User: The target is a DC-UbP/UBTD2 N-terminal domain-containing protein from Pentapetalae: MGCAGSSQAKGDGSAKKIRKPKPWKHPQPITNSQLVQLREEFWDTAPHYGGRKEIWDALRAAAEADINLAQAIVDSAGVIIQNPDMTVCYDERGAKYELPKYVLSEPTNLIQEG

The starting binder is a nanobody: QVQLVESGGGLVQAGGSLRLSCAASGRTSSIRRMGWFRQAPGKEREFVAAIQWIKGRTYYADSVKGRFTISRDNAKNTVYLQMNSLKPEDTAVYYCAAETKFDGLYDYPGSYNYWGQGTQVTVSS

In silico complex, binder last:
């Protein structure tokens, strides 16, 4: 119960299990190349509108990782998960981070290129 | 929360030029991308040009590449469309649009959640 319990309490307080978004459709069918372009534009521009660069970098790393690594990244960065699918998060200073589903998973109506 | 007002439309002869302006007001700090769309009678609204607000990346419909230039003045919260070498086919109502969410493709009208009233451009032959 001593010092280890105190450290465990902090870790446990942030250890909500995250998951990928439920299946979703983009309002317009899009190609993989368009999805890549949407994602790059989001990550390149969103940090200019608020939040902290360190948190944005962690969120991008988590969004691009498998779910187990994503969980570790979110927990170690101190990200406070509001929505389990990571679409709404906060940092410890109360800044809000909103992630569109297209940076977290592929839409069900993705157009196959070929 | 964002209001857009277009100006600069009018009547011009083929081969001529016009410059459209779109002044944004309200919560303009939330603007992420602005664009121009146009609609001729009996046609669907079509993409003309867009500009990424922070980084200034530009996008153009193929039909206007090399003739139209989109630019921005962030200090005035204004986007411009310089239209050169105008053709009768450019005749339309031109709409300014703004996106305050990162929701979609730059050439899809549904990506934009604020719209101006439109300004008429008429190109006579």

Where does it sit?

Reply: It covers the target's helical stretch from Q34 to Y49, the loop from H26 to I30, and P100 and Y102. Numbering is sequential along each chain, without an antibody scheme. Every structure and outcome here is computed, and nothing is measured. Each mutant is compared with the template, meaning the best design so far.

User: The binder's N113, in CDR3, makes no stable target contact. Does N113D sacrifice binding strength?

Reply: No, predicted strength is preserved, and the template stays. D113 makes no stable contact either, so the added charge probably matters little.

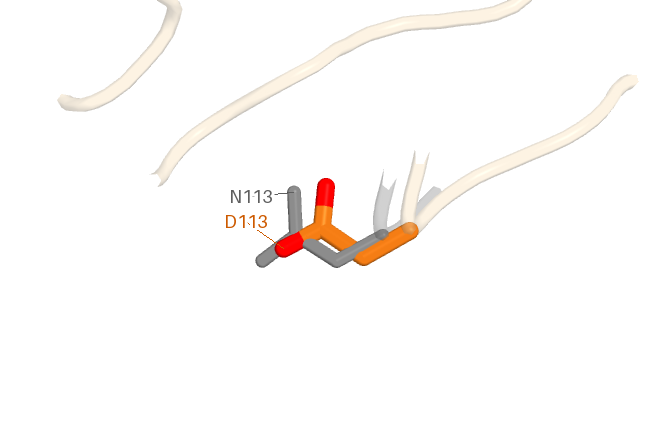
N113D, with no target residue near enough to draw; close-ups show old side chains gray, new ones orange and target residues blue. Only one of the repeated predictions is pictured each time, with dashes for its possible hydrogen bonds; the text counts only contacts that most of the models share.

User: I54, in CDR2, rests against the target's H48 and Y49. Would I54Y bind better or worse?

Reply: Worse than the template, by prediction. Y54 touches the same residues, but the binder's Q52 loses the target's T45. The larger ring may crowd this spot.

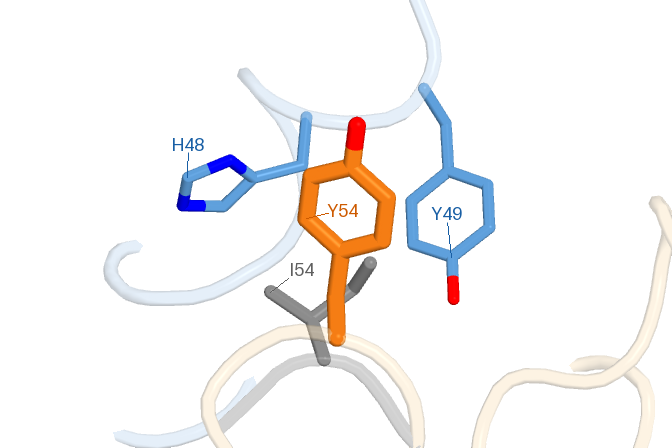
I54Y beside the target's H48 and Y49.

User: In CDR2, Q52 touches the target's T45, and Y59 grazes Q37 and E41. In CDR3, D103's backbone hydrogen-bonds to the target's H26. With Q52S, Y59R and D103S together, would binding suffer?

Reply: Yes, predicted binding suffers. S52 has no stable contact, R59 only brushes Q37, and S103 only brushes H26. The thinner interface may explain it, though no substitution can be singled out.

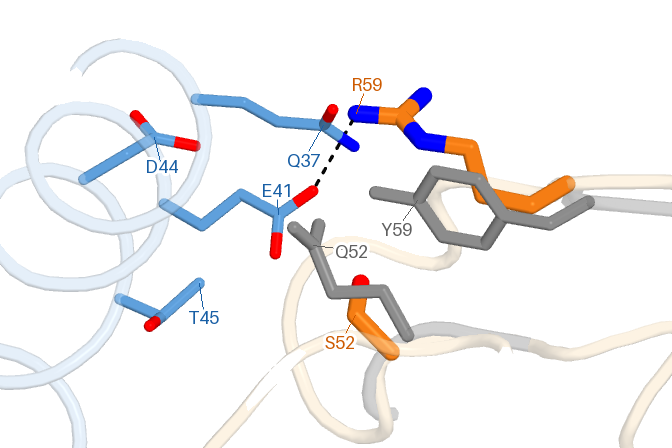
Q52S and Y59R with the target's Q37, E41, D44 and T45.

User: In CDR1, R32 lies against the target's Y49 and R33 forms a salt bridge with E41. CDR3's Y106 touches the target's Q37. Is the R32F, R33Y, Y106I mutant better, worse or the same?

Reply: Far worse in the prediction, with no reliable placement from which to read contacts. Removing positive charges beside an acidic helix could contribute, but Y106I is not separated from that.

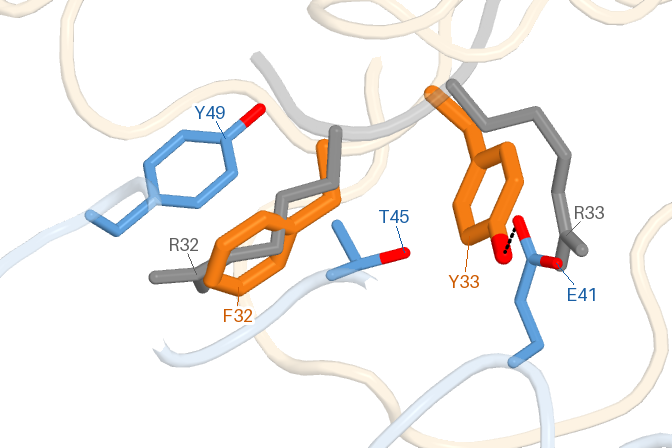
R32F and R33Y with the target's E41, T45 and Y49.

User: CDR1's M34 and CDR3's N113 have no stable contacts, while I54 touches the target's H48 and Y49. Do M34I, I54V and N113D together compromise recognition?

Reply: No, predicted recognition improves, and this becomes the template. V54 adds the target's T45 to H48 and Y49, while the binder's Q52 loses T45. I34 and D113 make no stable contact. Valine may fit the helix more closely, but although N113D alone is neutral, the gain cannot be assigned to one substitution.

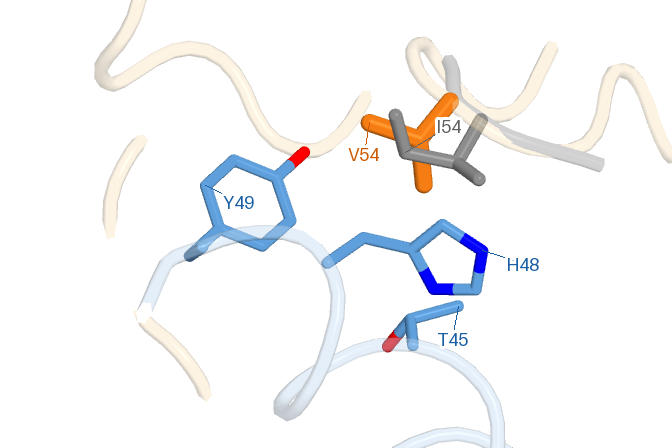
I54V with the target's T45, H48 and Y49.

User: E99, in CDR3, has no steady contact with the target. Is E99D worth pursuing?

Reply: Yes, it is predicted to bind better and is carried forward. D99 has no steady contact either, but the binder's F102 gains the target's L38 and E41, while the binder's L105 loses L38 and R33 loses its salt bridge. The shorter side chain may act indirectly by reshaping CDR3.

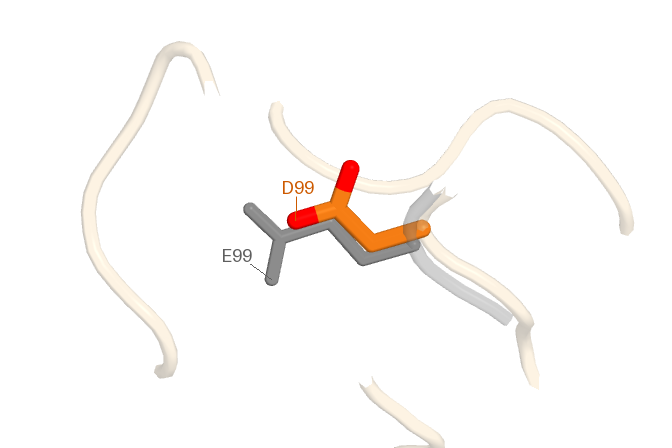
E99D, with no target residue near enough to draw.

User: CDR3's P109 also lacks a stable contact. Does P109A sacrifice binding strength?

Reply: No, computed strength is about the same, so the template keeps proline. A109 makes no stable contact, and the loop apparently manages without proline's rigidity.

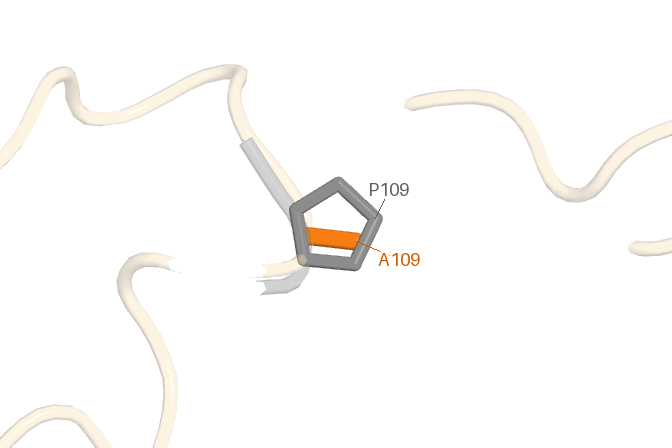
P109A, with no target residue in drawing range.

User: Its neighbor G110 makes no lasting contact. Would G110S bind better or worse?

Reply: Better in the model, making it the new template. S110 hydrogen-bonds to the target's Q28, and the binder's S111 now does too, though L105 stops packing against Q28. Serine offers a hydroxyl suited to glutamine's amide and may also steady the loop.

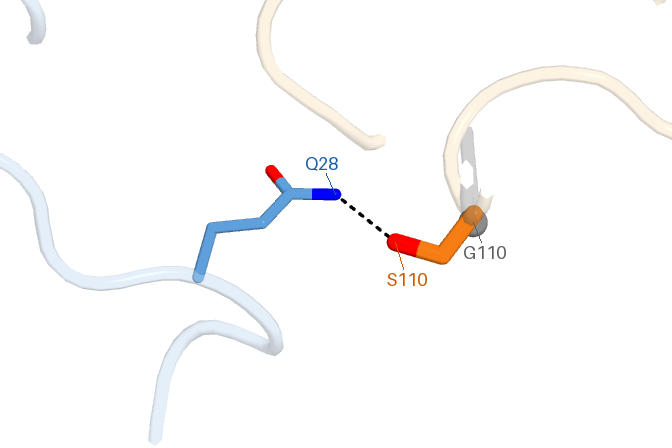
G110S beside the target's Q28.

User: Y108, in CDR3, leans on the target's Q28. If Y108G were made, would binding suffer?

Reply: Yes, predicted binding suffers badly. G108 scarcely reaches Q28. Glycine removes the ring's packing surface and probably loosens the loop.

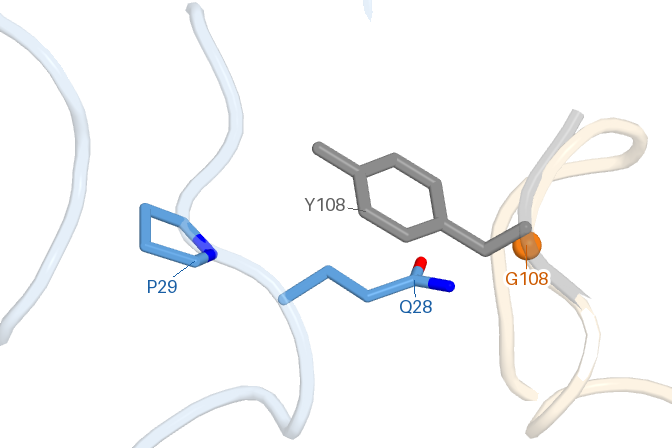
Y108G with the target's Q28 and P29.

User: Y106 now only grazes the target's Q37. Is Y106F better, worse or the same?

Reply: About the same by prediction, so tyrosine stays. F106 grazes Q37 too, suggesting that the hydroxyl contributes little.

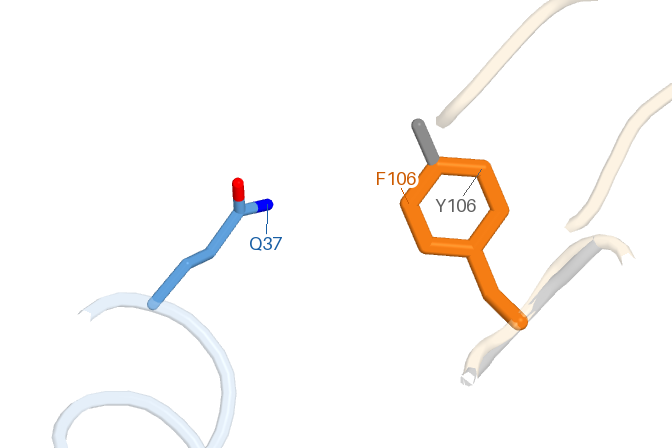
Y106F beside the target's Q37.

User: S111, in CDR3, hydrogen-bonds to the target's Q28. Does S111G compromise recognition?

Reply: Yes, modelled recognition is severely compromised. G111 has no stable contact. The binder also loses hydrogen bonds that the template makes from R32 to the target's T45 and from L105's backbone to Q28. This serine therefore seems to help position the wider interface.

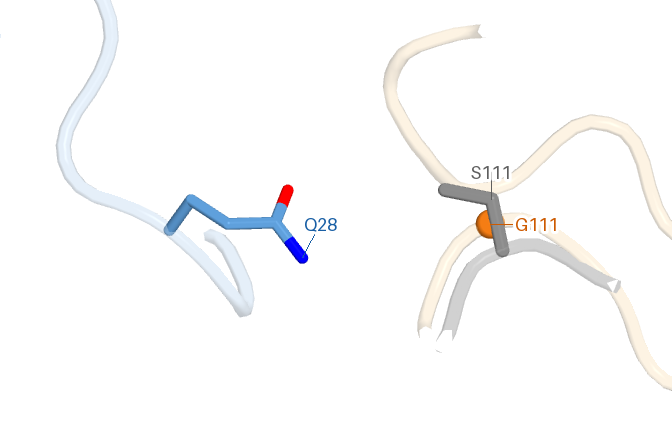
S111G beside the target's Q28.

User: Besides that backbone bond, CDR3's L105 nestles against the target's I30 and Q34. Is L105V worth pursuing?

Reply: No, it is expected to bind worse. V105 keeps the backbone bond and Q34 but loses I30. Valine is probably too short to reach that hydrophobic partner.

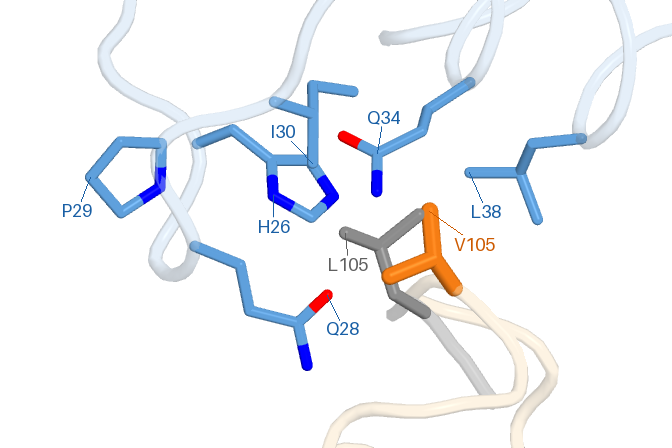
L105V among the target's H26, Q28, P29, I30, Q34 and L38.

User: S29, in CDR1, just brushes the target's Y49. Does S29I sacrifice binding strength?

Reply: No, predicted strength holds, and the template is unchanged. I29 still just brushes Y49, so its extra bulk seems to go unused. The binder's Q52 regains the target's T45 without evident benefit.

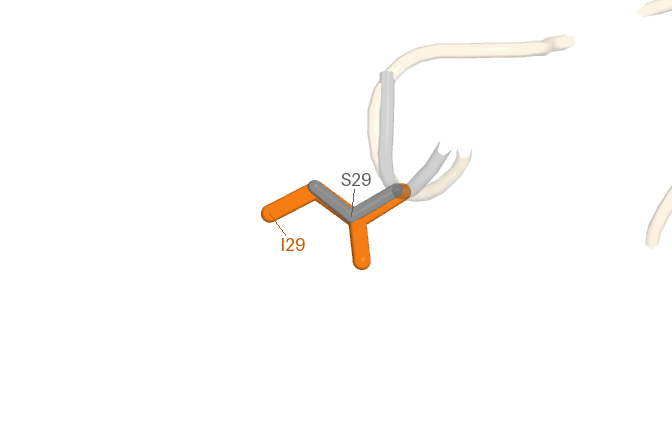
S29I, with no target residue close enough to show.

User: R32 hydrogen-bonds to the target's T45 and touches Y49. CDR3's F102 sits against the target's L38, E41 and F42. The backbones of F102 and D103 hydrogen-bond to the target's Y102 and H26, respectively. Would R32W, F102Y and D103F together bind better or worse?

Reply: Worse than the template, as modelled. W32 covers the target's F42, T45, A46 and Y49 but lacks the hydrogen bond. The binder's new Y102 keeps F42 and trades L38 and E41 for P100, while F103 adds P27, and both backbone bonds survive. V54 loses the target's T45. The added aromatic bulk may displace better-fitting contacts, though the substitutions' separate effects are unknown.

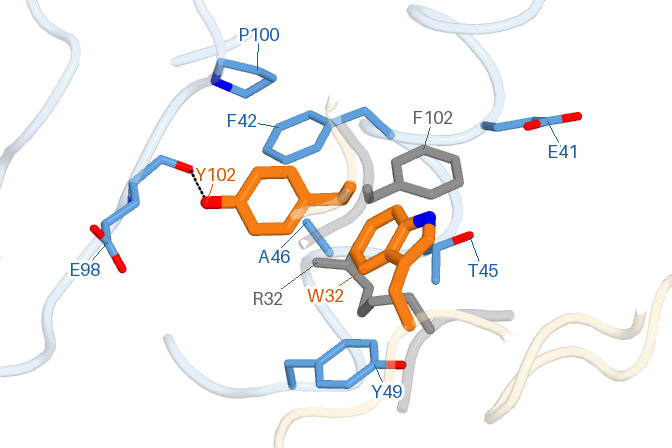
F102Y and R32W with the target's E41, F42, T45, A46, Y49, E98 and P100.

User: V54 touches the target's T45, H48 and Y49, while Y108 leans on Q28 and S110 hydrogen-bonds to it. With V54I, Y108D and S110G, would binding suffer?

Reply: Yes, computed binding suffers. I54 loses T45, and G110 loses its bond. D108 both touches and hydrogen-bonds to Q28, but its own effect is unclear. Undoing the favorable G110S plausibly accounts for part of the decline.

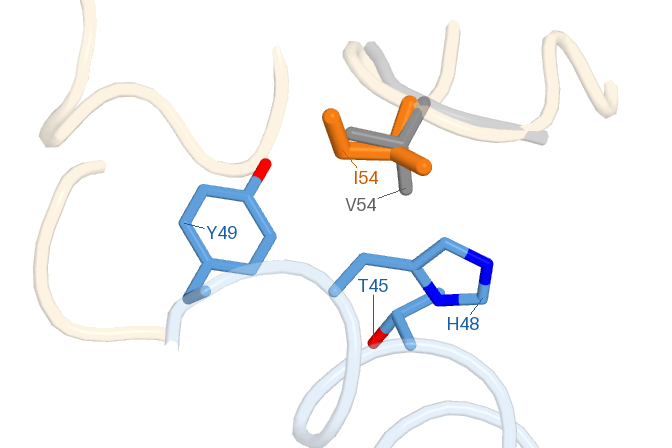
V54I with the target's T45, H48 and Y49.

User: L105 touches the target's I30 and Q34, its backbone and S110 bond to Q28, and Y106 grazes Q37. Is the L105Y, Y106D, S110L mutant better, worse or the same?

Reply: Much worse by prediction, and the model cannot place it with confidence. Added bulk at 105, charge at 106 or the missing hydroxyl at 110 could each disturb CDR3.

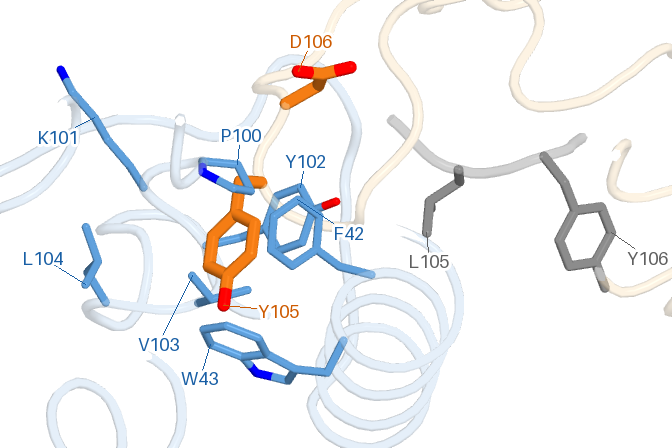
L105Y and Y106D laid onto the template's pose, near the target's F42, W43 and P100 to L104.

User: D99 has no stable contact, and F102 sits against the target's L38, E41 and F42. The backbones of F102 and D103 bond to the target's Y102 and H26. Do D99E, F102H and D103Y together compromise recognition?

Reply: Yes, predicted recognition is compromised. E99 has no stable contact, and H102 moves to the target's E98 and P100. Y103 takes over E41, F42 and the backbone bond to the target's Y102, and touches and hydrogen-bonds to T45. The binder's Q52, K55 and L105 gain packing, but R32, L105 and S111 lose hydrogen bonds. CDR3 appears to shift into a poorer arrangement, with no single cause isolated.

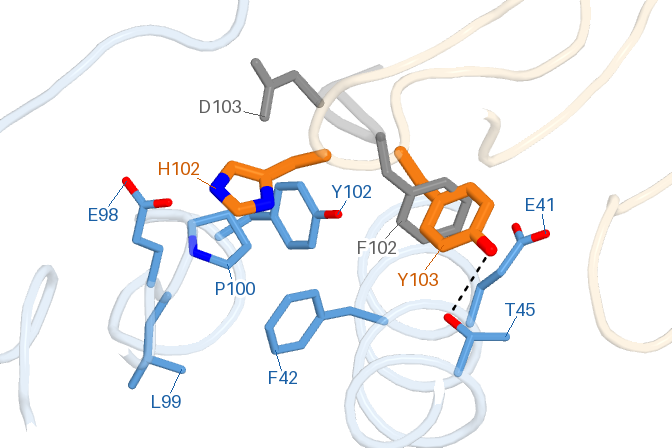
D103Y and F102H, with the old binder laid onto the new pose, near the target's E41, F42, T45, E98 to P100 and Y102.

User: Which design is best overall?

Reply: The template carrying M34I, I54V, E99D, G110S and N113D has a confidently modelled interface and is predicted to bind far better than the start: QVQLVESGGGLVQAGGSLRLSCAASGRTSSIRRIGWFRQAPGKEREFVAAIQWVKGRTYYADSVKGRFTISRDNAKNTVYLQMNSLKPEDTAVYYCAADTKFDGLYDYPSSYDYWGQGTQVTVSS

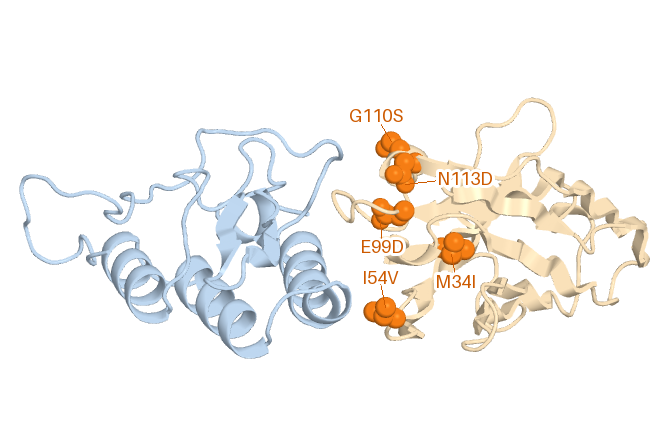
The final complex, with the target pale blue, the binder pale orange and side chains differing from the start as orange spheres.

User: What does this target want from a binder?

Reply: The predictions favor surrounding the target's Q28 with small hydrogen-bonding serines at binder positions 110 and 111 and a tyrosine ring at 108. They favor leucine at 105, long enough to reach the target's I30, and the shorter acid, aspartate, at 99.

Along the helix, the favored design sets phenylalanine 102 against the target's L38, E41 and F42, and compact valine 54 against T45, H48 and Y49. Polar side chains add hydrogen bonds from R32 to the target's T45 and Y59 to E41, and a salt bridge from K55 to D44. The backbones of binder residues 31, 102, 103 and 105 bond to the target's Y49, Y102, H26 and Q28, respectively. Several of these contacts are never probed alone.

Binder positions 29, 106, 109 and 113 tolerate the single substitutions tried. The predictions argue most strongly against glycine at 108 or 111, and also against glycine at 110, valine at 105, tyrosine at 54, and combinations that put new aromatic rings at 32, 103 or 105.